Designing a minibinder against a Bacillota transcriptional repressor

The surface this binder covers belongs to a transcriptional repressor from Bacillota, possibly represented here by a single domain. It runs from a lysine- and arginine-rich helix at the amino terminus, across a largely nonpolar helical face, to a loop that mixes acidic and hydrophobic side chains. The binder is a 64-residue protein that meets it with two helices.

Target sequence: MRKIKRKAAEILQKANLKRTAGRIALLTLLLETKAPLSGPEIAEKLSDIDFNQASIYRSLASFQEAGIVHKIESGDRASRFALCACDTKGHCHPHFICNRCGRTECLGNMSMPEINSKKLANYRIEEKEFYLRGLCDRCLAKK

Starting binder sequence: SFLGELDEDELEDLIDEAFNEVLEEMLERYADILSDSEFFRLVQRAQKEVREEYRERYREARAA

Computed backbone of the complex, before any changes:
């Protein structure tokens, strides 16, 4: 619908990123899907426009730097990307990854672990990532 | 400003600004009428057309 496309354009404007057809389409897809997507999945879903994988990954990198998306590492699979709920690099909340099917879920209702350690006093932490790995509900149901 | 006097970076900024105005119009007119695929194909075409128009006018202005 029009509101999602307008929201995608506004996200780019607020981040001072150029509004291009490809970038708006990518953000619209992420807003509609509400789940992490890999570069190949994004490329497949956007195959109707002239927006190749190299351009997709360059846009995702720009979005990550701007705090628009965050990267979710799957181990032995392509990385997945999801919209940030906040304006910070890295994870605002834990992510779950299913070891059997690869299903990836943003656990937006959970807080990141708090780290209170004097051992970090001489460090600048620029991003935090937190993963939970196991079996998803669908894989558990398949006994 | 006179188009031929711009450097390449200034021209690109002008093109981006022109496209932003077109994009706002297309969001208002077409976003609720077209499918996502049709909408983004049209936006992509409009972006290319704006760019080509300004690039052609720029080349003509510098040749004069």

All structures and changes in binding described here are computed, with none measured experimentally. The binder's first helix mainly faces target Arg2, Lys5, Arg6, Lys18 and Arg19, while its second crosses target Ala21, Ile24 and Ala25 and reaches the loop from Asp48 to Phe51. Each candidate makes substitutions in the incumbent, the best binder so far, and is compared with it.

1. With D32A and F40L, predicted affinity falls steeply. In the incumbent, binder Asp32 forms a salt bridge with target Arg2 and hydrogen-bonds to its backbone, while binder Phe40 rests against target Lys5, Ile24, Ala25 and Thr28. The candidate cannot be placed reliably on the target. Alanine lacks the carboxylate and leucine the broad ring, so either loss could be responsible.

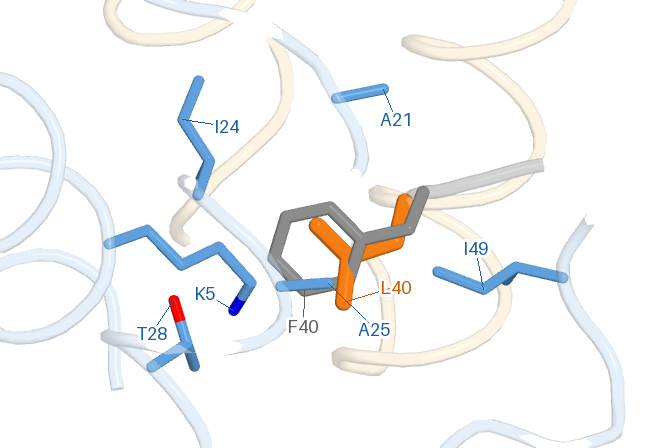
F40L is shown near target Lys5, Ile24, Ala25 and Thr28, with the old side chain gray, the new one orange and target residues blue. Each close-up shows one of several predicted models, with close polar atoms joined by dashes; only those that persist from model to model count as bonds in the text.

2. The same positions take D32E and F40I, and predicted affinity falls. Binder Glu32 keeps the charge but only grazes target Arg2. Binder Ile40 touches target Ile24, Ala25 and Ile49, giving up Lys5 and Thr28. A new salt bridge from binder Arg41 to target Asp48 does not make up the difference, which suggests that shape matters as well as chemical class.

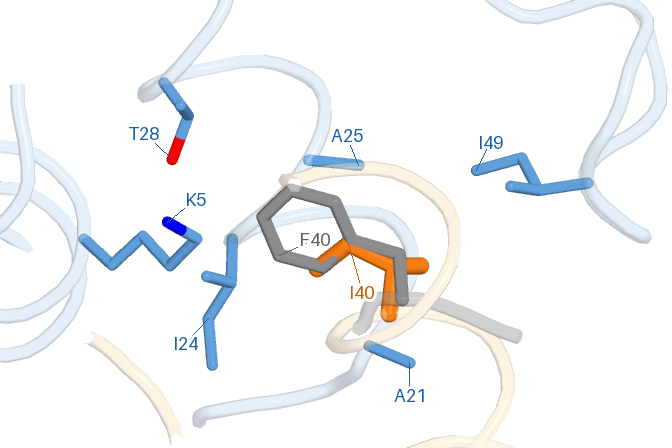
F40I is shown with target Lys5, Ile24, Ala25, Thr28 and Ile49.

3. L27V and F39V bring a large fall in predicted affinity. Binder Leu27 and Phe39 both lie against target Lys5 in the incumbent, and the leucine also meets target Arg6. The candidate has no dependable bound arrangement. Lysine and arginine have hydrocarbon stems that offer nonpolar contact, and the valines may be too short to reach them.

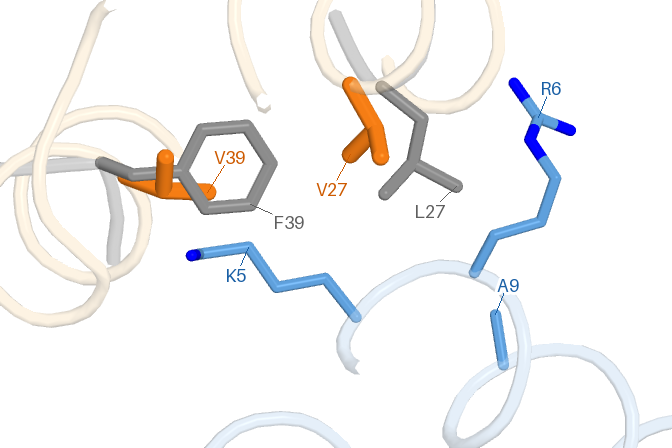
L27V and F39V are overlaid on the incumbent's pose beside target Lys5, Arg6 and Ala9.

4. With E21V and Q47E, predicted affinity rises, and this candidate becomes the incumbent. Binder position 21 has no persistent target contact before or after. Binder Glu47, like the glutamine, touches target Thr20 and hydrogen-bonds to the backbone of target Ala21. Elsewhere, binder Phe19 now meets target Thr20, and binder Glu28 forms a salt bridge with target Arg2. The substituted residues' own contacts do not explain the gain, and neither can be credited alone.

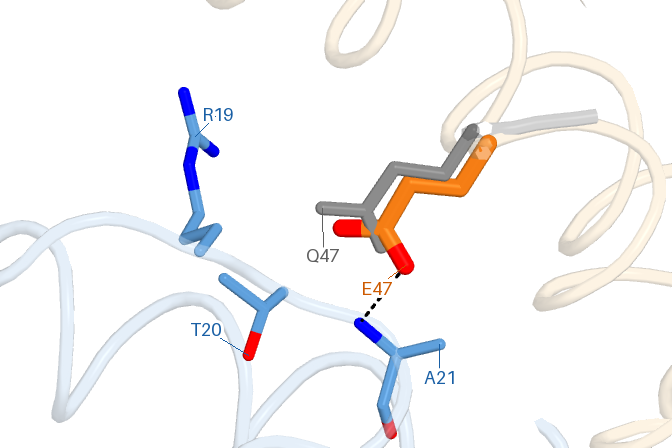
Q47E is shown beside target Arg19, Thr20 and Ala21.

5. Pairing A31S with F40L makes predicted affinity fall sharply. Binder Ala31, which began against target Arg2, turns polar, and binder Phe40 loses the ring that covers target Ile24 and Ala25. No trustworthy complex emerges. Both candidates carrying F40L fare alike, which casts suspicion on the leucine without isolating it.

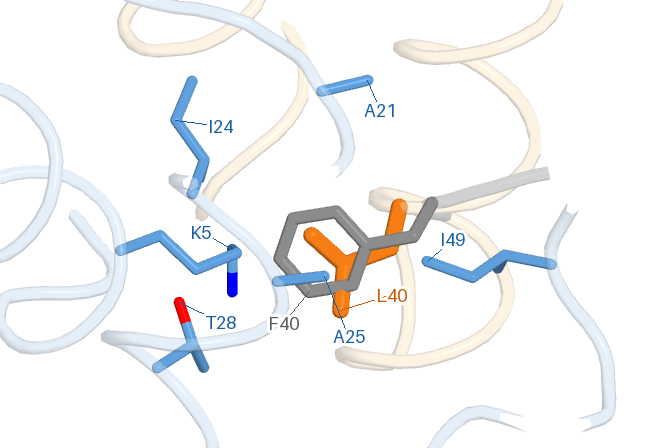
F40L is shown among target Lys5, Ile24, Ala25 and Thr28.

6. S37G and Q44F leave predicted affinity about level, so the incumbent stays. Binder Gln44 touches target Ala21 and Asp50, hydrogen-bonding to the latter's backbone. Phenylalanine trades that bond for wider contact that also takes in target Gly22, Ile49 and Phe51. Meanwhile, binder Gly37 loses the serine's hydrogen bond to target Asp48 and may loosen its own helix, so a gain and a loss could be cancelling.

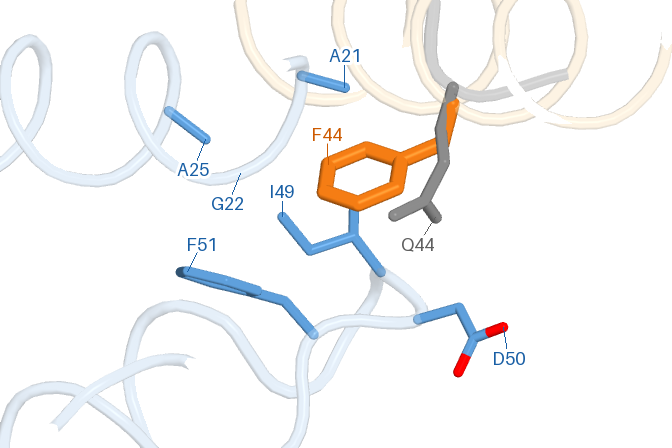
Q44F is shown with target Ala21, Gly22, Ile49, Asp50 and Phe51.

7. When Q44F comes with E28D, predicted affinity rises, and both substitutions are carried forward. Binder Phe44 again spans target Ala21, Gly22, Ile49, Asp50 and Phe51, this time with binder Ser37 still present. Binder Asp28 keeps a salt bridge to target Arg6 but lets go of Arg2, while binder Phe19 and Glu47 gain contact with target Ala21. A ring filling the space between the target's helix and loop is a plausible benefit, although E28D may contribute.

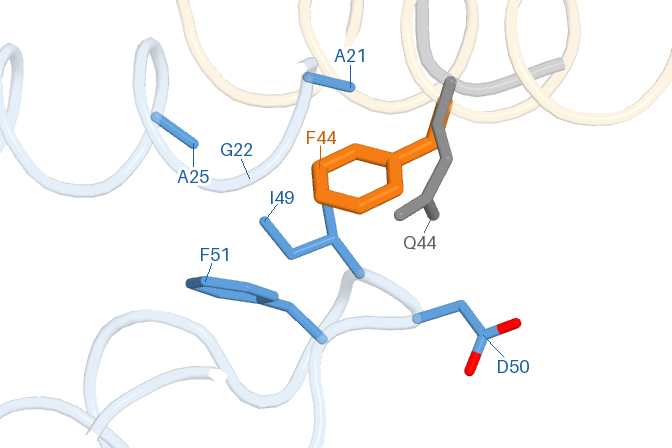
Q44F is shown near target Ala21, Gly22, Ile49 and Phe51.

8. E24D and F44D produce a steep fall in predicted affinity. Binder Asp24 preserves the glutamate's salt bridges to target Arg6 and Arg19. Binder Asp44, however, gives up the ring's packing and puts a negative charge near target Asp50, and binder Phe19 loses its contacts too. Repulsion and lost nonpolar contact at position 44 seem the likelier cause.

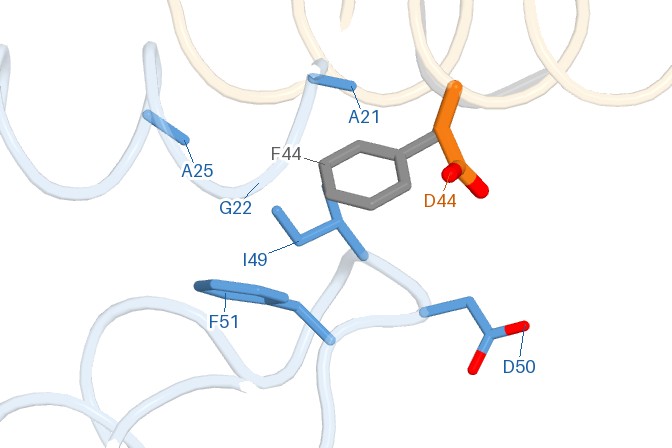
F44D is shown with target Ala21, Ile49, Asp50 and Phe51.

9. With F19L and D32S, predicted affinity falls. Binder Phe19 lies against target Thr20 and Ala21, whereas the smaller leucine makes no lasting contact. Binder Ser32 touches target Arg2 but lacks the aspartate's hydrogen bond to its backbone. Each substitution removes an interaction, so the cost may be shared.

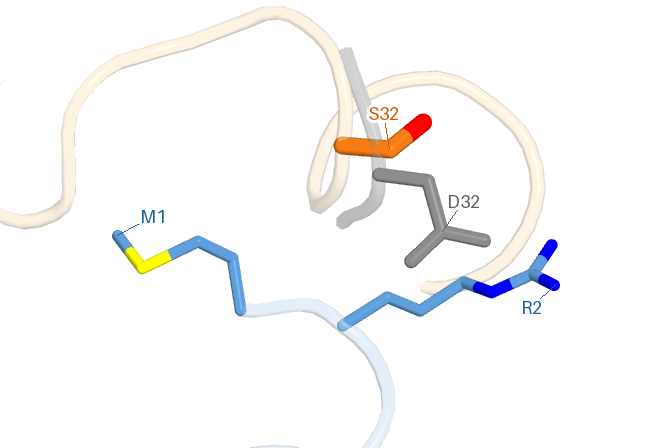
D32S is shown beside target Met1 and Arg2.

10. This candidate carries L27Y and S37D, and its predicted affinity falls a long way. Its position on the target is too uncertain for new contacts to be read. Tyrosine may be too bulky where binder Leu27 fits against target Lys5 and Arg6. Binder Ser37 hydrogen-bonds to target Asp48, which an aspartate would be expected to repel.

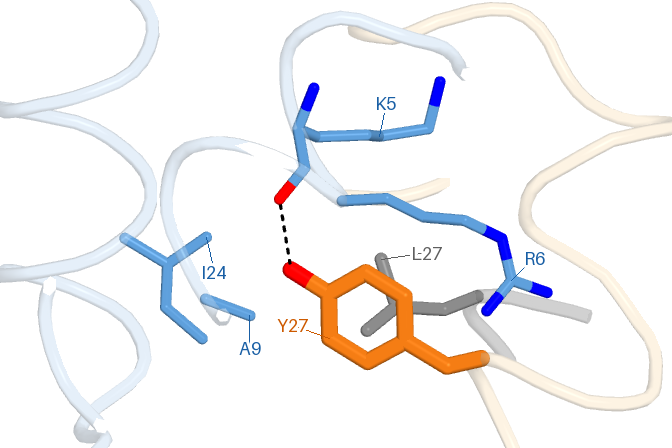
L27Y is shown among target Lys5, Arg6, Ala9 and Ile24.

11. Combining F19L with R41H lowers predicted affinity. Binder Leu19 again loses the ring's contact with target Thr20 and Ala21. Binder His41 hydrogen-bonds to the backbone of target Asp48 and touches Ile49, but gives up the arginine's salt bridge to Asp48. A shorter, mostly neutral side chain may suit this acidic loop less well, though F19L alone could account for the fall.

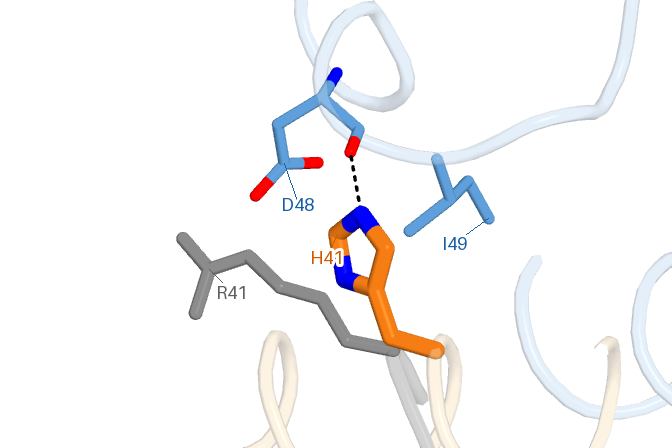
R41H is shown beside target Asp48 and Ile49.

12. With F19L and E47I, predicted affinity falls heavily. Both binder positions contact target Ala21 in the incumbent, and the candidate yields no credible bound structure. Isoleucine's side chain cannot reproduce the hydrogen bond from binder Glu47 to that alanine's backbone. The fall exceeds those of the other F19L candidates, suggesting that this bond matters.

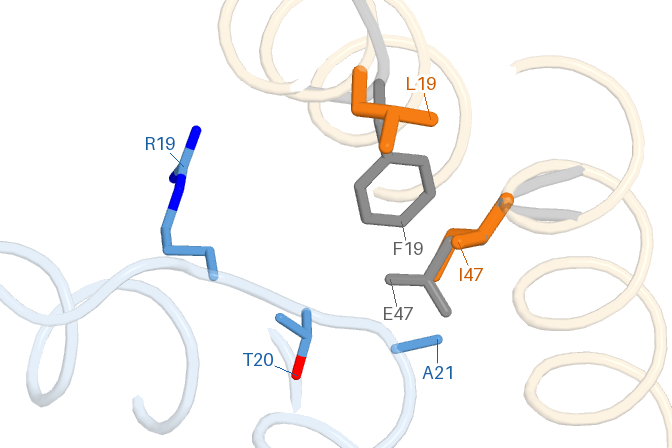
E47I and F19L are overlaid on the incumbent's pose beside target Arg19, Thr20 and Ala21.

13. D32V and E47D send predicted affinity sharply down. Binder Val32 touches target Arg2 without the aspartate's hydrogen bond to its backbone. Binder Asp47 only brushes target Ala21, losing the glutamate's bond to the backbone there. Hydrogen bonds demand precise distances, so keeping the charge probably helps little if the side chain cannot reach.

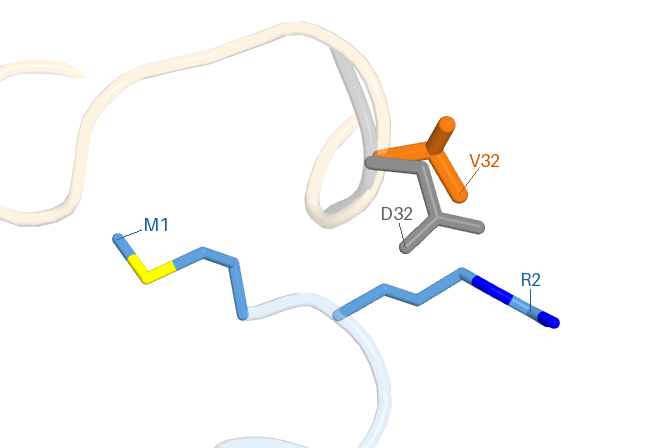
D32V is shown beside target Met1 and Arg2.

14. After N20D and E49R, predicted affinity is essentially unchanged, and neither is kept. Binder Asn20 touches and hydrogen-bonds to target Arg19, and aspartate replaces this with a salt bridge. Binder position 49 has no stable target contact in either form. Exchanging one polar interaction for another may gain little where water competes for both.

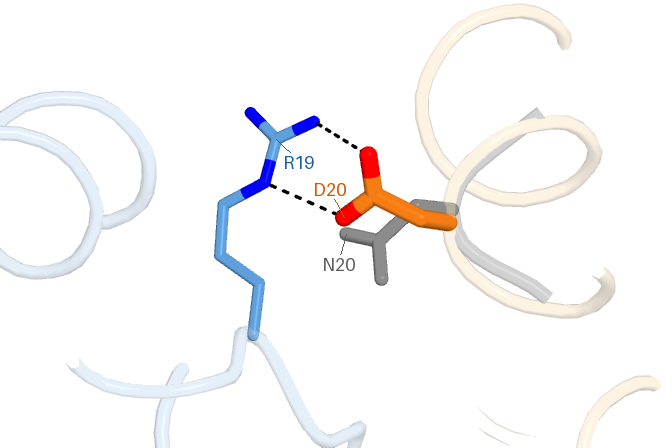
N20D is shown beside target Arg19.

15. A31E and F44W lead to a fall in predicted affinity. Binder Ala31 scarcely meets the target, whereas glutamate lies against target Lys3 and Lys5 and hydrogen-bonds to the backbone of Ile4, Lys5 and Arg6. Binder Trp44 retains target Ala21, Asp50 and Phe51 but loses Gly22 and Ile49. The larger ring may fit poorly, or the glutamate's new bonds may not repay the cost of shedding water.

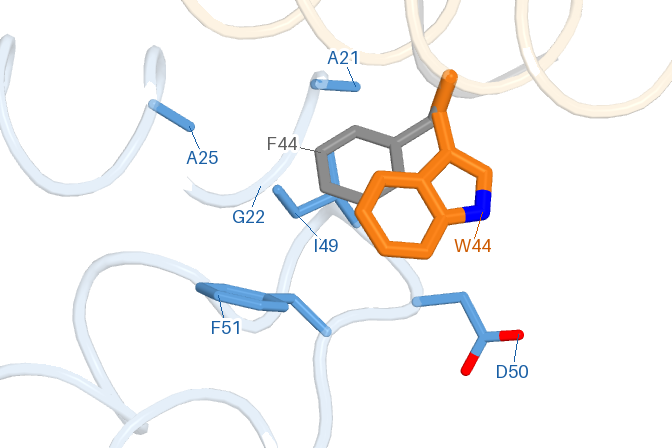
F44W is shown with target Ala21, Gly22, Ile49, Asp50 and Phe51.

16. With D16Q and F44L, predicted affinity holds roughly steady, and the incumbent remains. Binder Gln16 exchanges a salt bridge to target Lys18 for a hydrogen bond to the backbone of target Arg19. Binder Leu44 keeps target Ala21, Ile49 and Asp50 while losing Gly22 and Phe51. Leucine appears to do much of the ring's job, unless D16Q is masking a loss.

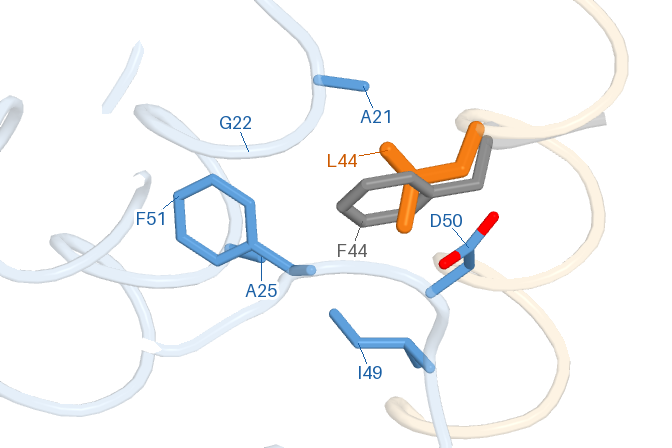
F44L is shown with target Ala21, Ile49, Asp50 and Phe51.

17. N20Y and E24K make little difference to predicted affinity and are not carried forward. Binder Tyr20 touches target Arg19 without the asparagine's hydrogen bond, and binder Lys24 loses the glutamate's salt bridges to target Arg6 and Arg19. Binder Glu17 now pairs with target Arg19, which may partly compensate. Tolerating a charge reversal suggests that this stretch of the interface is adaptable.

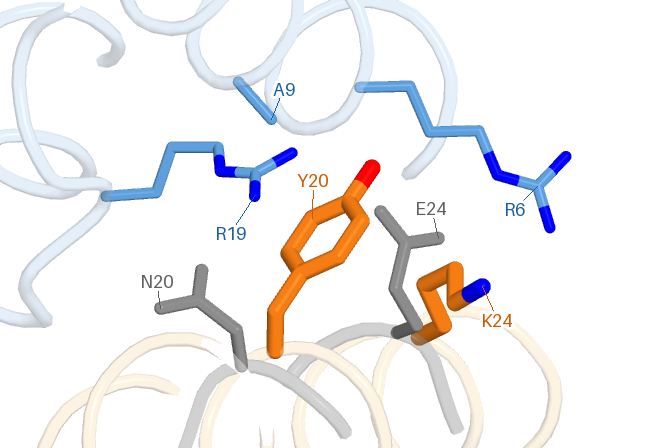
N20Y and E24K are shown with target Arg6, Ala9 and Arg19.

18. With D28I and F39Y, predicted affinity rises, giving a new incumbent. Binder Ile28 loses the salt bridge to target Arg6, but its backbone hydrogen-bonds to target Arg2, which binder Leu27 now also touches. Binder Tyr39 rests on target Lys5 as the phenylalanine did, and binder Glu24 loses its bridge to target Arg19. A closer fit around target Arg2 may outweigh the lost charge pairs, but the two substitutions cannot be separated.

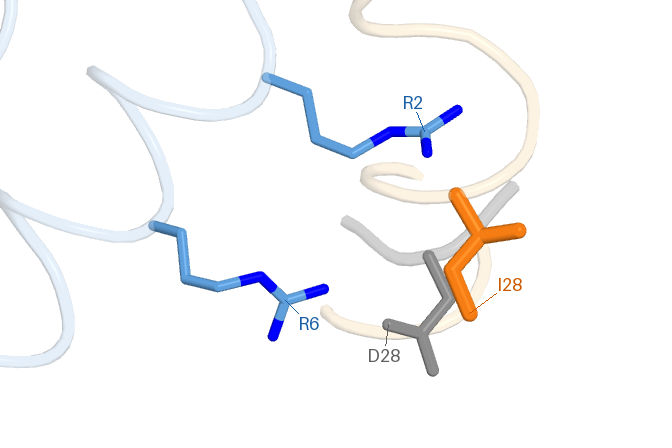
D28I is shown beside target Arg2 and Arg6.

19. D32Q and F44W cause a large fall in predicted affinity. Binder Gln32 still touches target Arg2 but loses the aspartate's salt bridge and backbone hydrogen bond. Binder Trp44 keeps target Ala21, Ile49 and Asp50 while losing Gly22 and Phe51. Both changes echo earlier falls, and both may contribute.

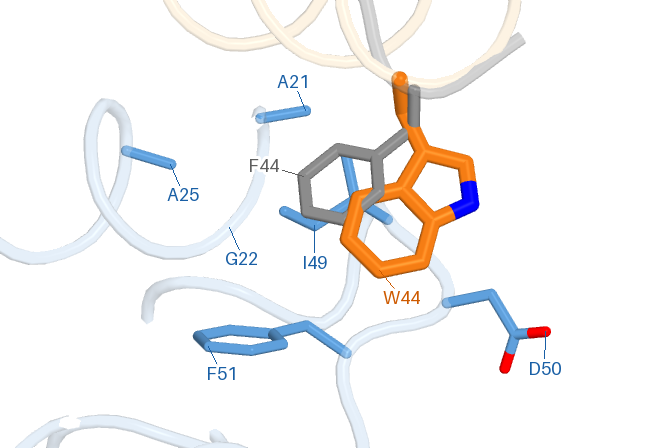
F44W is shown among target Ala21, Gly22, Ile49, Asp50 and Phe51.

The best design overall is candidate 18, which differs from the start by E21V, E28I (by way of aspartate), F39Y, Q44F and Q47E. Its predicted affinity is far above the starting binder's, and its interface is modelled with confidence.

Final binder sequence: SFLGELDEDELEDLIDEAFNVVLEEMLIRYADILSDSEYFRLVFRAEKEVREEYRERYREARAA

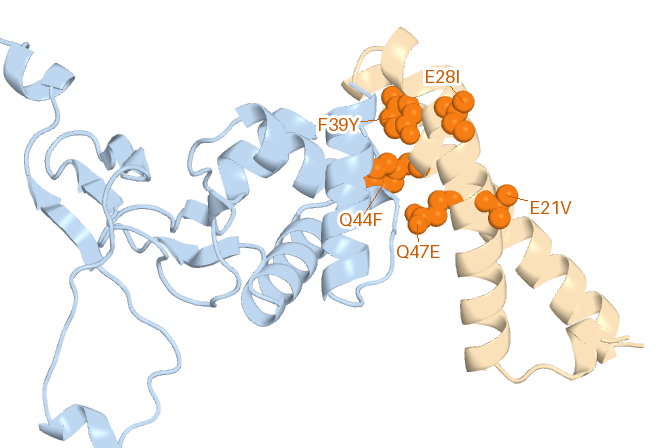
The whole final complex shows the target in pale blue and the binder in pale orange, with side chains that differ from the start as orange spheres.

For this target, the predictions favor a nonpolar center flanked by precisely placed polar groups, although paired substitutions make each assignment an inference. Binder Phe40 covers target Ile24 and Ala25, and binder Phe19 covers target Thr20 and Ala21. Every candidate that replaces either ring with an aliphatic side chain loses predicted affinity. Binder position 44 suits phenylalanine, and possibly leucine, between target Ala21 and the loop around Ile49. Against target Lys5, the favored binder residues are leucine at 27 and an aromatic ring at 39.

Around that center, the predictions favor side chains that reach the target's backbone: binder Asp32 at target Arg2, and glutamate at binder position 47 at target Ala21, where glutamine makes the same bond. Binder Ser37 and Arg41 complement target Asp48. The salt bridges from binder positions 16, 24 and 28 appear more negotiable, with isoleucine at 28 in the best design. The changes to avoid in the binder, as modelled, are replacing Asp32, shortening position 47 or making it nonpolar, shrinking the rings at 19, 39 and 40, resizing Leu27, putting tryptophan at 44, and placing aspartate at 37 or 44, next to the target's acidic loop.